# Reading the interface between an antibody and a GIY-YIG protein

The target is a GIY-YIG domain-containing protein from Bacillota: MRIFFFLGASGLFYVYIVECKDGTLYTGWTVDIEKRLTAHNRGKGAKYTRSRFPVVLKYLEQVASKPEAFQREYSIKQLTREQKYQLIAQSKSDQLT

The starting antibody Fv, numbered sequentially along each chain, is: VH: QVQLQESGPGLVKPSETLSLTCTVSGFSVGFNDWHWVRQAPGKGLEWLGVINLGGGTSYNTPFTSRLTISVDTSKNQFSLKLSSVTAADTAVYYCARERPAFGAHWGQGTLVTVSS VL: EIVLTQSPDFQSVTPKEKVTITCRASQSIELALHWYQQKPDQSPKLLIKHASQSASGIPSRFSGSGSGTDFTLTINSLEAEDAATYYCQQLYTLPYTFGQGTKLEIK

Here is the predicted structure of the unmutated complex.
């Protein structure tokens, strides 16, 4: 399991992408990424993921407000699968620096 | 790596339309958020607007009637049009990708002077 | 619209000193504040994101703090190359806005 921690992140928001067991991608937002992943992997997450767990975290972006999280989640949901993987790849490159 | 380059006329007459293009390399313009920011000589930064991932636009309040931001995916460019310009619109104009998760990427800026 | 007010507008500083710059928001923006550095004839450079997190490649002498309405950029042990204008920006809600800027000069 690949989990990213952000120390001292109280009051921050996360936009994420998970890969479901059927290989499809699901995008969401949360204030607690560990709790949210646990819910997905217990079949108590979103309607989409309930029949498709376990899920694997592929993308995590920290944002500092709920309006930004909502707008960013919506925008990412409009991407194709290929574009979402390009986003994932760019995020990993940025995190390695 | 993502690079941004502003281009367009450096001189525009009053009442005409200021038109700038930002050429993006290293990433597709069609699935990112793109911003325009300007800075009048000796003044601070002023956010103009954004075109987001799905093509939606949002403009700063003073510009809602004069500003258009658009994307041309075939050329991997996004653009700004500001109509009915006056001397108050003289500034350095920057294009930018402002998502800290990917780094902050700004063009070098291009000075546009509005003068008769 | 959210107004950001920086203090001071201008400060003349001696190398090696600690410098603080403040940014006050007209309403709570939680942690949605960034700090930029701009040197003459250059594009702005991101220093601090989300109030307190350093951007990639930024020297450790730069730090940010605060939440809600009151934010501080701190430069510990100022260097000559830090002479620049500093801006805060809020990304809490549209339209995004910048502070008016704080110009630092070396004595």
């Amino acid at each position: 399991m690949r989990i990213f921690f952000f120390l001292g992140a109280s009051g921050l928001f996360y936009v994420y992408i998970v890969e479901c067991k059927d290989g499809t991608l699901y995008t969401g937002w949360t204030v607690d990424i560990e709790k949210r992943l646990t819910a997905h992997n217990r079949g108590k997450g979103a309607k989409y993921t309930r029949s498709r767990f376990p899920v694997v975290l592929k993308y995590l972006e920290q944002v500092a407000s709920k309006p930004e999280a909502f707008q960013r989640e919506y925008s990412i949901k409009q991407l194709t699968r290929e574009q979402k993987y390009q986003l994932i790849a760019q995020s990993k490159s940025d995190q390695l620096t | 790596q993502v690079q941004l380059q502003e281009s367009g006329p450096g001189l525009v007459k009053p009442s005409e339309t200021l038109s700038l293009t930002c050429t993006v390399s290293g990433f597709s313009v069609g699935f990112n958020d793109w911003h325009w920011v300007r800075q009048a000589p000796g003044k601070g930064l002023e956010w103009l607007g954004v075109i987001n991932l799905g093509g939606g636009t949002s403009y700063n309040t003073p510009f809602t009637s004069r500003l258009t931001i658009s994307v041309d995916t075939s050329k991997n460019q996004f653009s700004l049009k500001l109509s009915s310009v006056t001397a108050a619109d003289t500034a350095v104009y920057y294009c930018a990708r402002e998502r800290p998760a990917f780094g902050a990427h700004w063009g070098q800026g291009t000075l546009v002077t509005v003068s008769s | 619209e959210i107004v950001l007010t920086q203090s001071p507008d201008f400060q003349s500083v001696t190398p090696k000193e600690k410098v603080t710059i403040t940014c006050r928001a007209s309403q709570s923006i939680e942690l949605a504040l960034h700090w930029y550095q701009q040197k003459p004839d250059q594009s702005p450079k991101l220093l601090i994101k989300h109030a307190s997190q350093s951007a990639s490649g930024i020297p450790s002498r730069f730090s940010g703090s605060g939440s809600g309405t009151d934010f501080t950029l701190t430069i510990n042990s100022l260097e000559a190359e830090d002479a620049a204008t500093y801006y805060c920006q809020q990304l809490y809600t549209l339209p995004y806005t910048f502070g008016q800027g704080t110009k630092l000069e070396i004595k």

All structures and binding effects described here are computed predictions, not measurements.

## The light chain around target Glu68 and the neighboring CDR-H3

The light-chain replacement L91S, in CDR-L3, is predicted to strengthen binding greatly. Leucine only grazes Glu68, on a target helix, whereas serine forms a hydrogen bond with it. A small hydroxyl side chain probably suits this carboxylate better than a branched hydrocarbon does.

Nearby, light-chain Glu30 gains a hydrogen bond to the backbone of target Lys66, and the backbones of light-chain Leu31 and target Ala64 form another. There are apparent costs: target Glu68 loses its salt bridge with heavy-chain Arg99 and now lies near the like charge of heavy-chain Glu98, while heavy-chain Phe102 leaves target Tyr59. This variant becomes the working design.

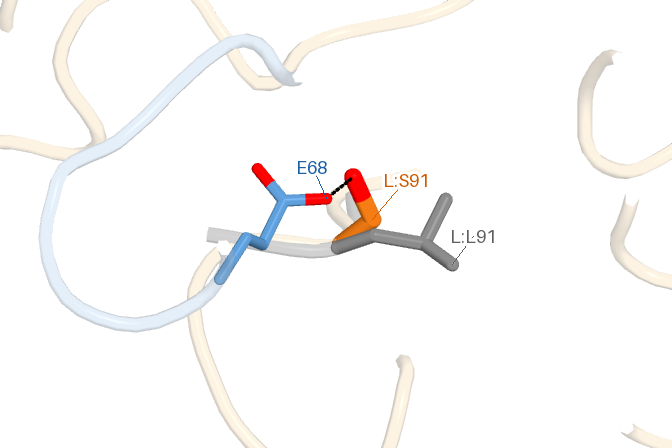
Light-chain L91S beside target Glu68, with the old side chain in gray, the new one in orange and the target in blue. Only one of the repeated predictions is pictured each time, with dashes for its possible hydrogen bonds; only those that persist from model to model count as bonds in the text.

Combining light-chain A32I, H50M and S91F is predicted to be very damaging. In the working design, Ala32 brushes target Ala64, Ser65 and Glu68, while His50 lies against target Leu12, Gln62 and Ala64 and hydrogen-bonds to Gln62. The variant cannot be placed reliably on the target. Methionine and phenylalanine are poor substitutes for two hydrogen-bonding side chains, but no single replacement can be blamed, and none is kept.

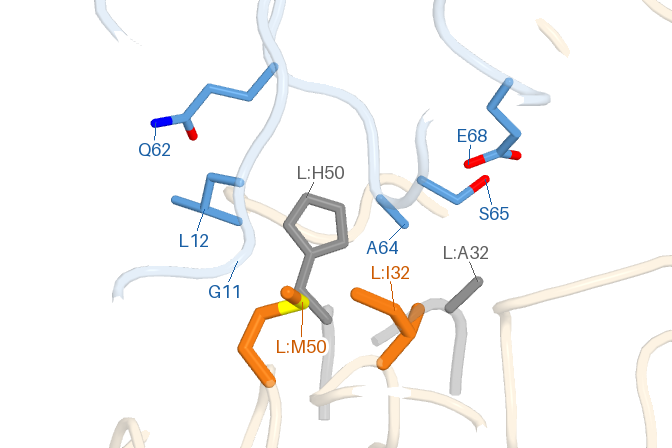
Light-chain H50M and A32I with target Leu12, Gln62, Ala64, Ser65 and Glu68.

Heavy-chain A101S, in CDR-H3, is predicted to weaken binding. Neither alanine nor serine holds a consistent contact with the target here, so the contacts do not explain the loss. Alanine stays.

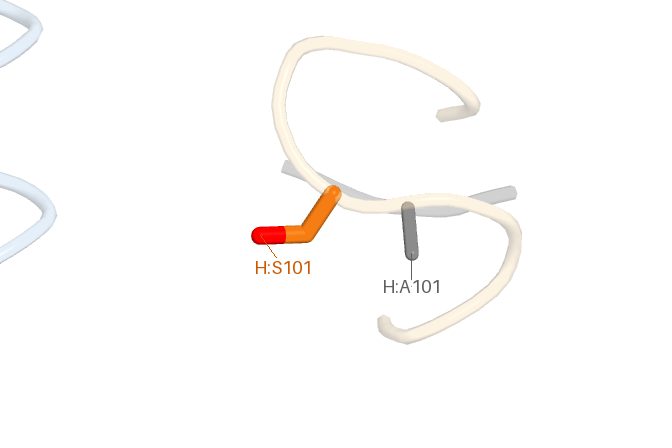
Heavy-chain A101S, with no target residue near enough to be drawn.

With light-chain S91H, the antibody is predicted to bind much more weakly. Histidine still hydrogen-bonds to target Glu68, so that bond alone cannot account for the preference for serine. Since leucine also fares far worse, a reasonable inference is that the site favors a small side chain. The working design keeps serine.

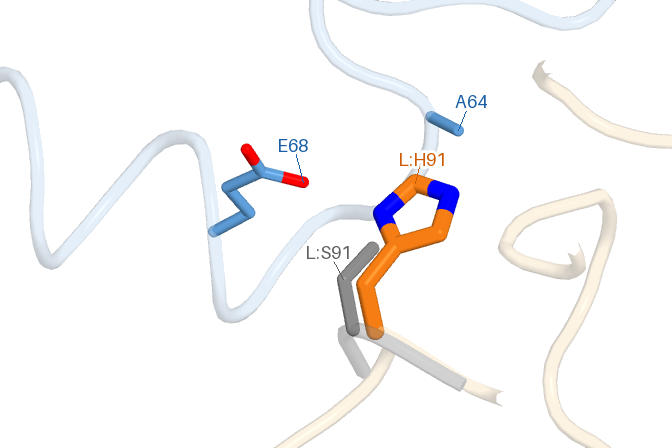
Light-chain S91H with target Ala64 and Glu68.

## The loop at target Ala64 and Ser65 and the heavy-chain salt bridges

Heavy-chain N52P and R97Q, together with light-chain A32L, are predicted to destabilize the complex severely. Beforehand, heavy-chain Asn52 lightly touches target Gln71 and Ser75, heavy-chain Arg97 forms a salt bridge with target Asp94, and light-chain Ala32 skims the target loop. No dependable binding geometry emerges afterward. Neutral glutamine cannot preserve the salt bridge, proline restricts the backbone and leucine adds bulk, so any of them could contribute. All are discarded.

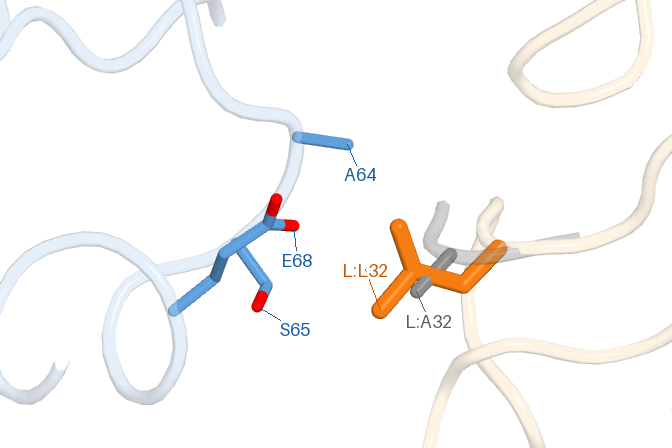
Light-chain A32L with target Ala64, Ser65 and Glu68.

A variant carrying heavy-chain F31Q and R99Y plus light-chain E30N is predicted to impair binding sharply. It alters three points of attachment: heavy-chain Phe31 against target Gln83 and Gln86, the salt bridge from heavy-chain Arg99 to target Glu61, and light-chain Glu30 at target Ser65 and Lys66. The resulting model is too uncertain to reveal new contacts, and the three effects cannot be separated. The working design is unchanged.

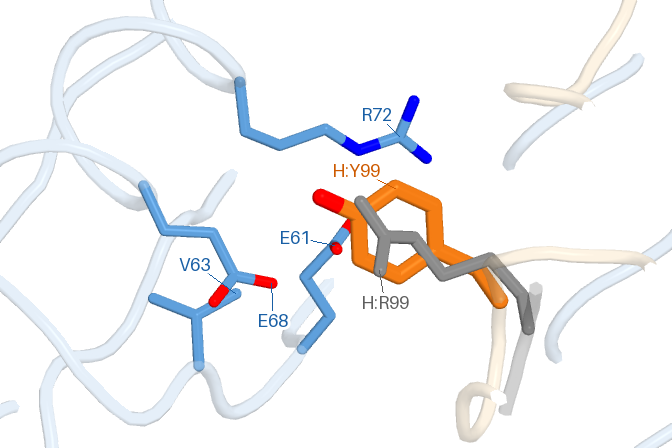
Heavy-chain R99Y with target Glu61, Val63, Glu68 and Arg72.

On its own, light-chain E30L is predicted to weaken binding greatly. Glutamate rests against target Ser65 and hydrogen-bonds to the backbone of target Lys66. The leucine variant has no reliable placement, but a hydrocarbon side chain cannot accept a hydrogen bond, which suggests that this polar link matters. Glutamate is retained.

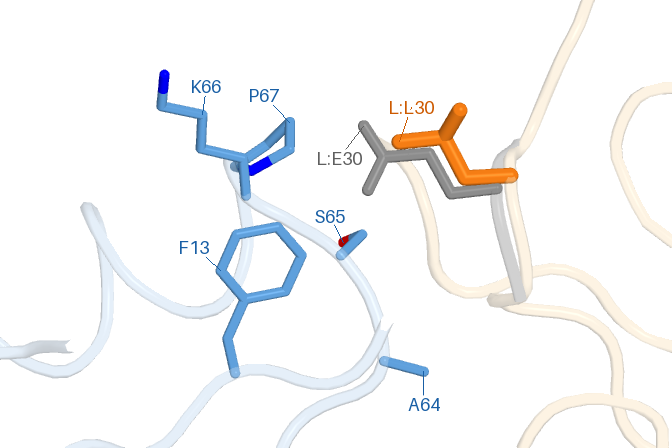
Light-chain E30L, overlaid on the working design's pose, with target Ser65, Lys66 and Pro67.

Light-chain A32Y, also in CDR-L1, is predicted to be highly damaging. Alanine makes only glancing contact with target Ala64, Ser65 and Glu68, and with tyrosine the arrangement of the complex becomes uncertain. Sparse contact need not mean spare room, and the large ring may crowd the target loop. That reading also fits the combinations containing isoleucine or leucine here. Alanine remains.

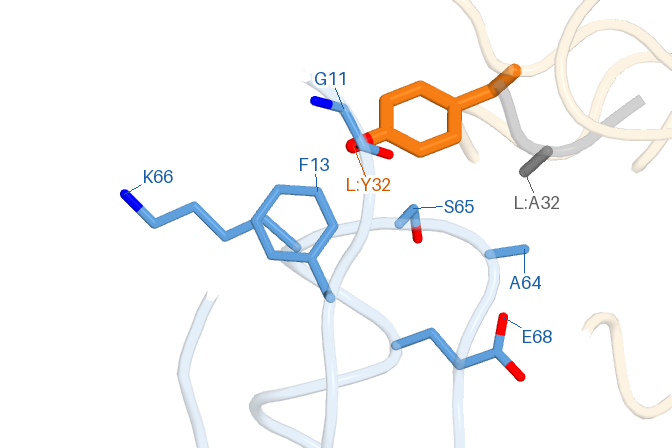
Light-chain A32Y with target Gly11, Phe13, Ala64, Ser65, Lys66 and Glu68.

In CDR-L3, light-chain Y92L is predicted to destabilize the complex substantially. Tyrosine lies against target Ser65 and Pro67, while the leucine variant yields no trustworthy structure of the complex. Aromatic rings often sit favorably against proline, and a branched aliphatic group may be unable to supply the same flat surface. Tyrosine is kept.

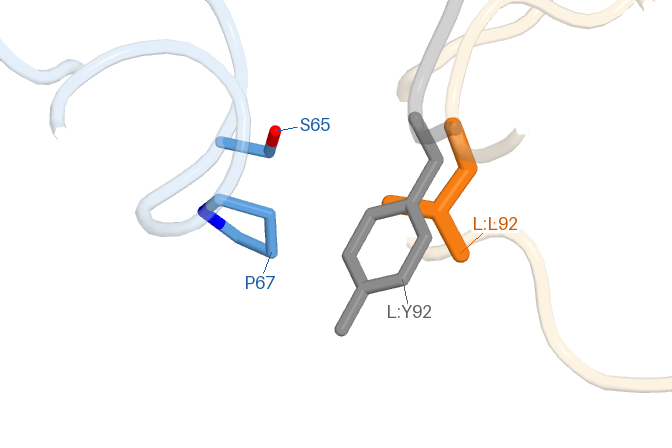
Light-chain Y92L with target Ser65 and Pro67.

## The heavy chain along the target helices

Heavy-chain F27P, in CDR-H1, is predicted to improve binding. Phenylalanine touches target Gln90 and Asp94, and proline keeps only the Gln90 contact. Elsewhere, however, heavy-chain Asn32 gains a hydrogen bond to target Gln90, heavy-chain Phe102 settles against target Tyr59 and Glu61, and heavy-chain Glu98 is no longer close to target Glu68. The benefit may therefore be indirect, with proline shaping the loop so that other residues sit better. This variant becomes the working design.

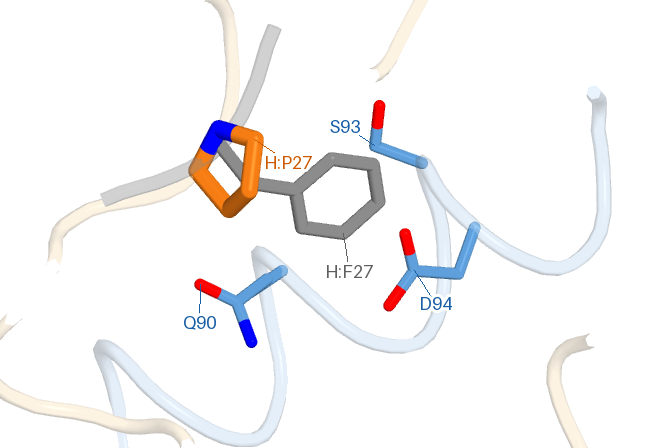
Heavy-chain F27P with target Gln90, Ser93 and Asp94.

The heavy-chain L53I variant, altered in CDR-H2, is predicted to bind more weakly. Both isomers contact target Ser75 and Leu79. With isoleucine, though, heavy-chain Arg99 no longer leans on target Arg72, and heavy-chain Phe102 loses target Tyr59 and Glu61. Moving the branch point closer to the backbone may shift how the heavy chain sits, with consequences in another loop. Leucine stays.

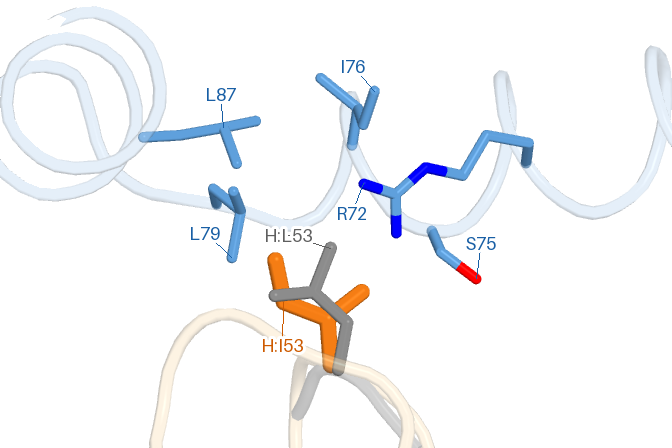
Heavy-chain L53I with target Arg72, Ser75, Ile76, Leu79 and Leu87.

## CDR-L3 at target Pro67 and Glu68

Light-chain S91H, now in the presence of heavy-chain Pro27, is again predicted to impair binding severely. Histidine keeps the hydrogen bond to target Glu68 and adds close contact with that residue. Yet heavy-chain Asn32 loses its bond to target Gln90, heavy-chain Phe102 leaves target Tyr59 and Glu61, and heavy-chain Glu98 is back near Glu68. The larger ring plausibly gains local contact at the expense of the wider fit. It is not carried forward.

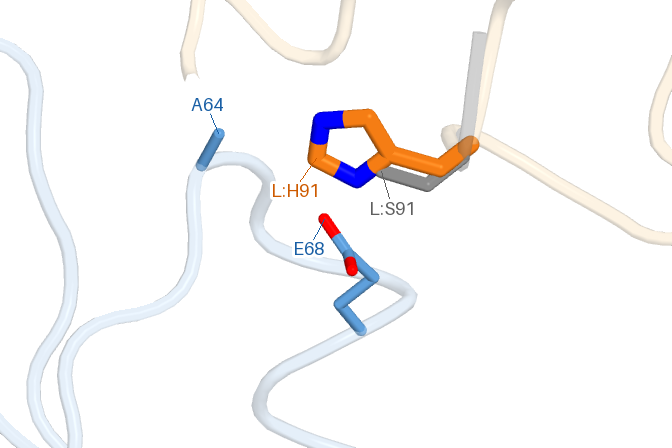
Light-chain S91H beside target Ala64 and Glu68.

Light-chain Y92I is predicted to weaken binding by a wide margin. The tyrosine ring that covers target Ser65 and Pro67 is removed, and the antibody's position on the target becomes uncertain. Isoleucine thus behaves like leucine, suggesting that hydrophobicity alone is insufficient here. The working design retains tyrosine.

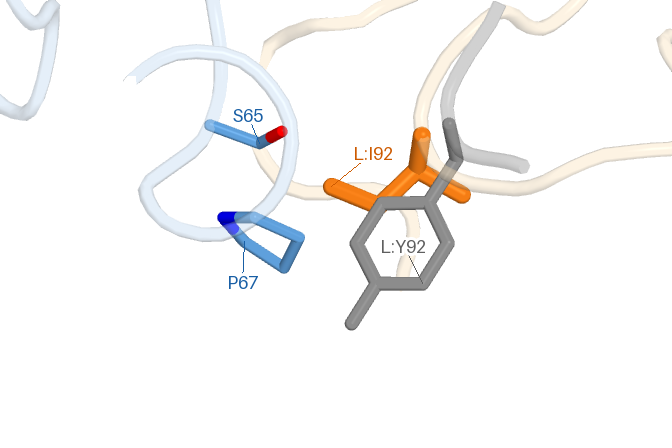
Light-chain Y92I with target Ser65 and Pro67.

## The surface around target Gln90, Arg72 and Ser65

Heavy-chain F31L is predicted to be advantageous. Leucine preserves the contacts that phenylalanine makes with Gln83 and Gln86 on a target helix, and its backbone gains a hydrogen bond to target Gln90. The smaller side chain may let CDR-H1 approach the helix more closely, which shows how a nonpolar replacement could bring about a polar contact. Leucine joins the working design.

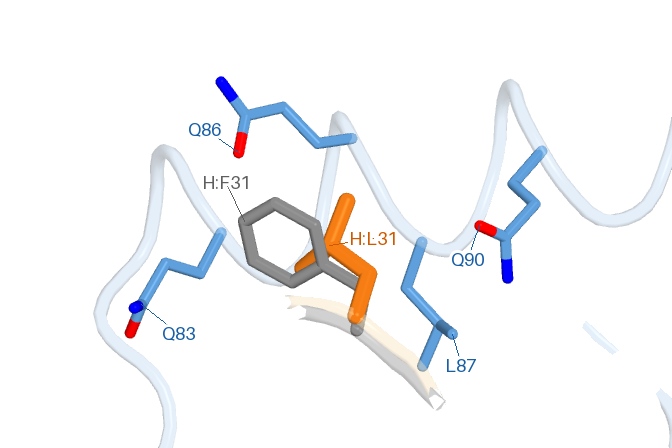
Heavy-chain F31L with target Gln83, Gln86, Leu87 and Gln90.

In CDR-H3, heavy-chain R99P is predicted to destabilize the complex. Arginine forms a salt bridge with target Glu61 while lying against the like-charged target Arg72. Proline still touches Arg72 and removes that potential repulsion, but gives up Glu61. Heavy-chain Phe102 also loses target Tyr59, Glu61 and Ser91. The salt bridge and the loop shape that arginine permits appear to outweigh the awkward charge pairing, and arginine stays.

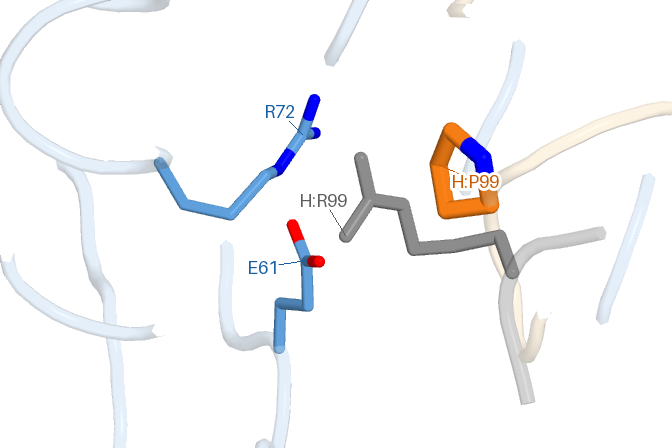
Heavy-chain R99P with target Glu61 and Arg72.

With light-chain Y92W, the antibody is predicted to bind far more weakly. Tryptophan still touches target Ser65 and adds a backbone hydrogen bond to it, but loses target Pro67. Light-chain Glu30 also loses target Ser65 and Lys66, and the backbone bond between light-chain Leu31 and target Ala64 disappears.

A new contact from heavy-chain Leu31 to target Leu79 and a salt bridge from heavy-chain Arg99 to target Glu68 do not compensate. The larger ring probably displaces CDR-L1 from the target loop. Tyrosine remains in place.

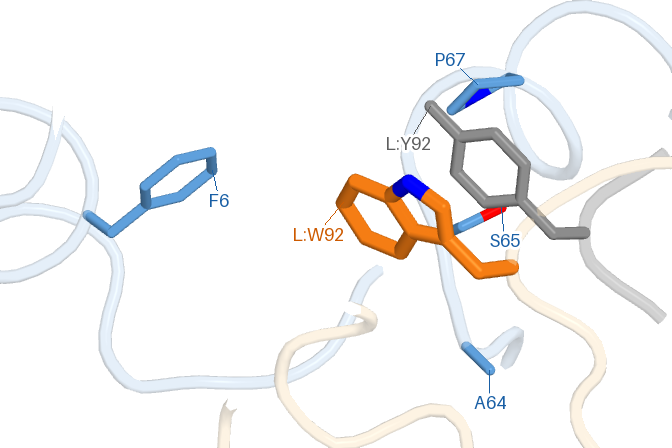
Light-chain Y92W with target Phe6, Ala64, Ser65 and Pro67.

Together, heavy-chain P27F, N32D and E98L are predicted to stabilize the complex. The restored Phe27 touches target Gln90, as proline does. Asp32 trades asparagine's hydrogen bond with Gln90 for a salt bridge with target Arg72. At position 98, neither glutamate nor leucine has a lasting target contact. Heavy-chain Ser28 gains a hydrogen bond to Gln90, heavy-chain Leu31 loses its own but reaches target Leu79, and heavy-chain Phe102 loses target Ser91.

An acidic partner for Arg72 is an appealing explanation, especially with heavy-chain Arg99 nearby, but this variant does not isolate it. All three replacements are carried forward.

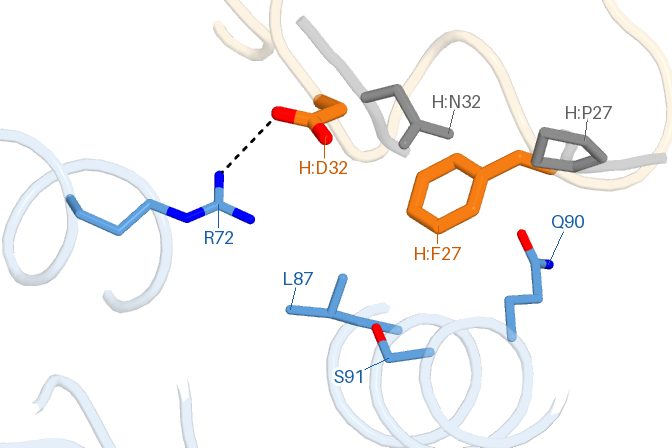
Heavy-chain P27F and N32D with target Arg72, Leu87, Gln90 and Ser91.

## The interface as a whole

This working design is the best of the series and is predicted to bind far more tightly than the starting antibody, with a confidently modelled interface. It differs from the start by light-chain L91S and heavy-chain F31L, N32D and E98L.

Its sequence is: VH: QVQLQESGPGLVKPSETLSLTCTVSGFSVGLDDWHWVRQAPGKGLEWLGVINLGGGTSYNTPFTSRLTISVDTSKNQFSLKLSSVTAADTAVYYCARLRPAFGAHWGQGTLVTVSS VL: EIVLTQSPDFQSVTPKEKVTITCRASQSIELALHWYQQKPDQSPKLLIKHASQSASGIPSRFSGSGSGTDFTLTINSLEAEDAATYYCQQSYTLPYTFGQGTKLEIK

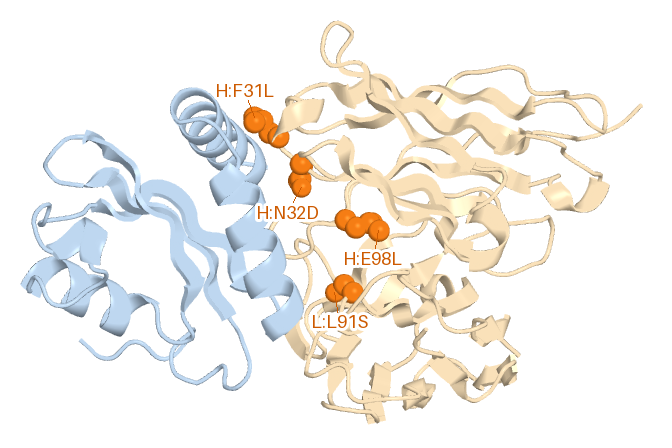
The whole complex, with the target in pale blue, the antibody in pale orange and the side chains that differ from the start as orange spheres.

On the light chain, the predictions favor a close fit to the target from Gln62 to Glu68. They prefer a small hydrogen-bonding serine at position 91 for target Glu68, a tyrosine ring at 92 against target Ser65 and Pro67, glutamate at 30 for the backbone of target Lys66, and a compact alanine at 32. Light-chain Leu31 adds a backbone bond to target Ala64, and light-chain His50 and Gln53 hydrogen-bond to target Gln62, although none of these three is varied alone.

On the heavy chain, the predictions favor leucines at 31 and 53 along the target surface from Ser75 to Gln86, together with complementary charges: Asp32 for target Arg72, Arg97 for target Asp94 and Arg99 for target Glu61. Support for Asp32 and Arg97 comes only from combined replacements. Heavy-chain Phe102 supplies an aromatic surface for target Tyr59 and Glu61, while position 27 can meet target Gln90 with either proline or phenylalanine, proline being preferred when that position alone changes.

The predictions argue against bulk at light-chain positions 32 and 91, aliphatic or oversized substitutes for light-chain Tyr92, leucine at light-chain 30, isoleucine at heavy-chain 53, proline at heavy-chain 99 and serine at heavy-chain 101. Overall, they favor side chains that suit their immediate partners while leaving the neighboring loops seated on the target.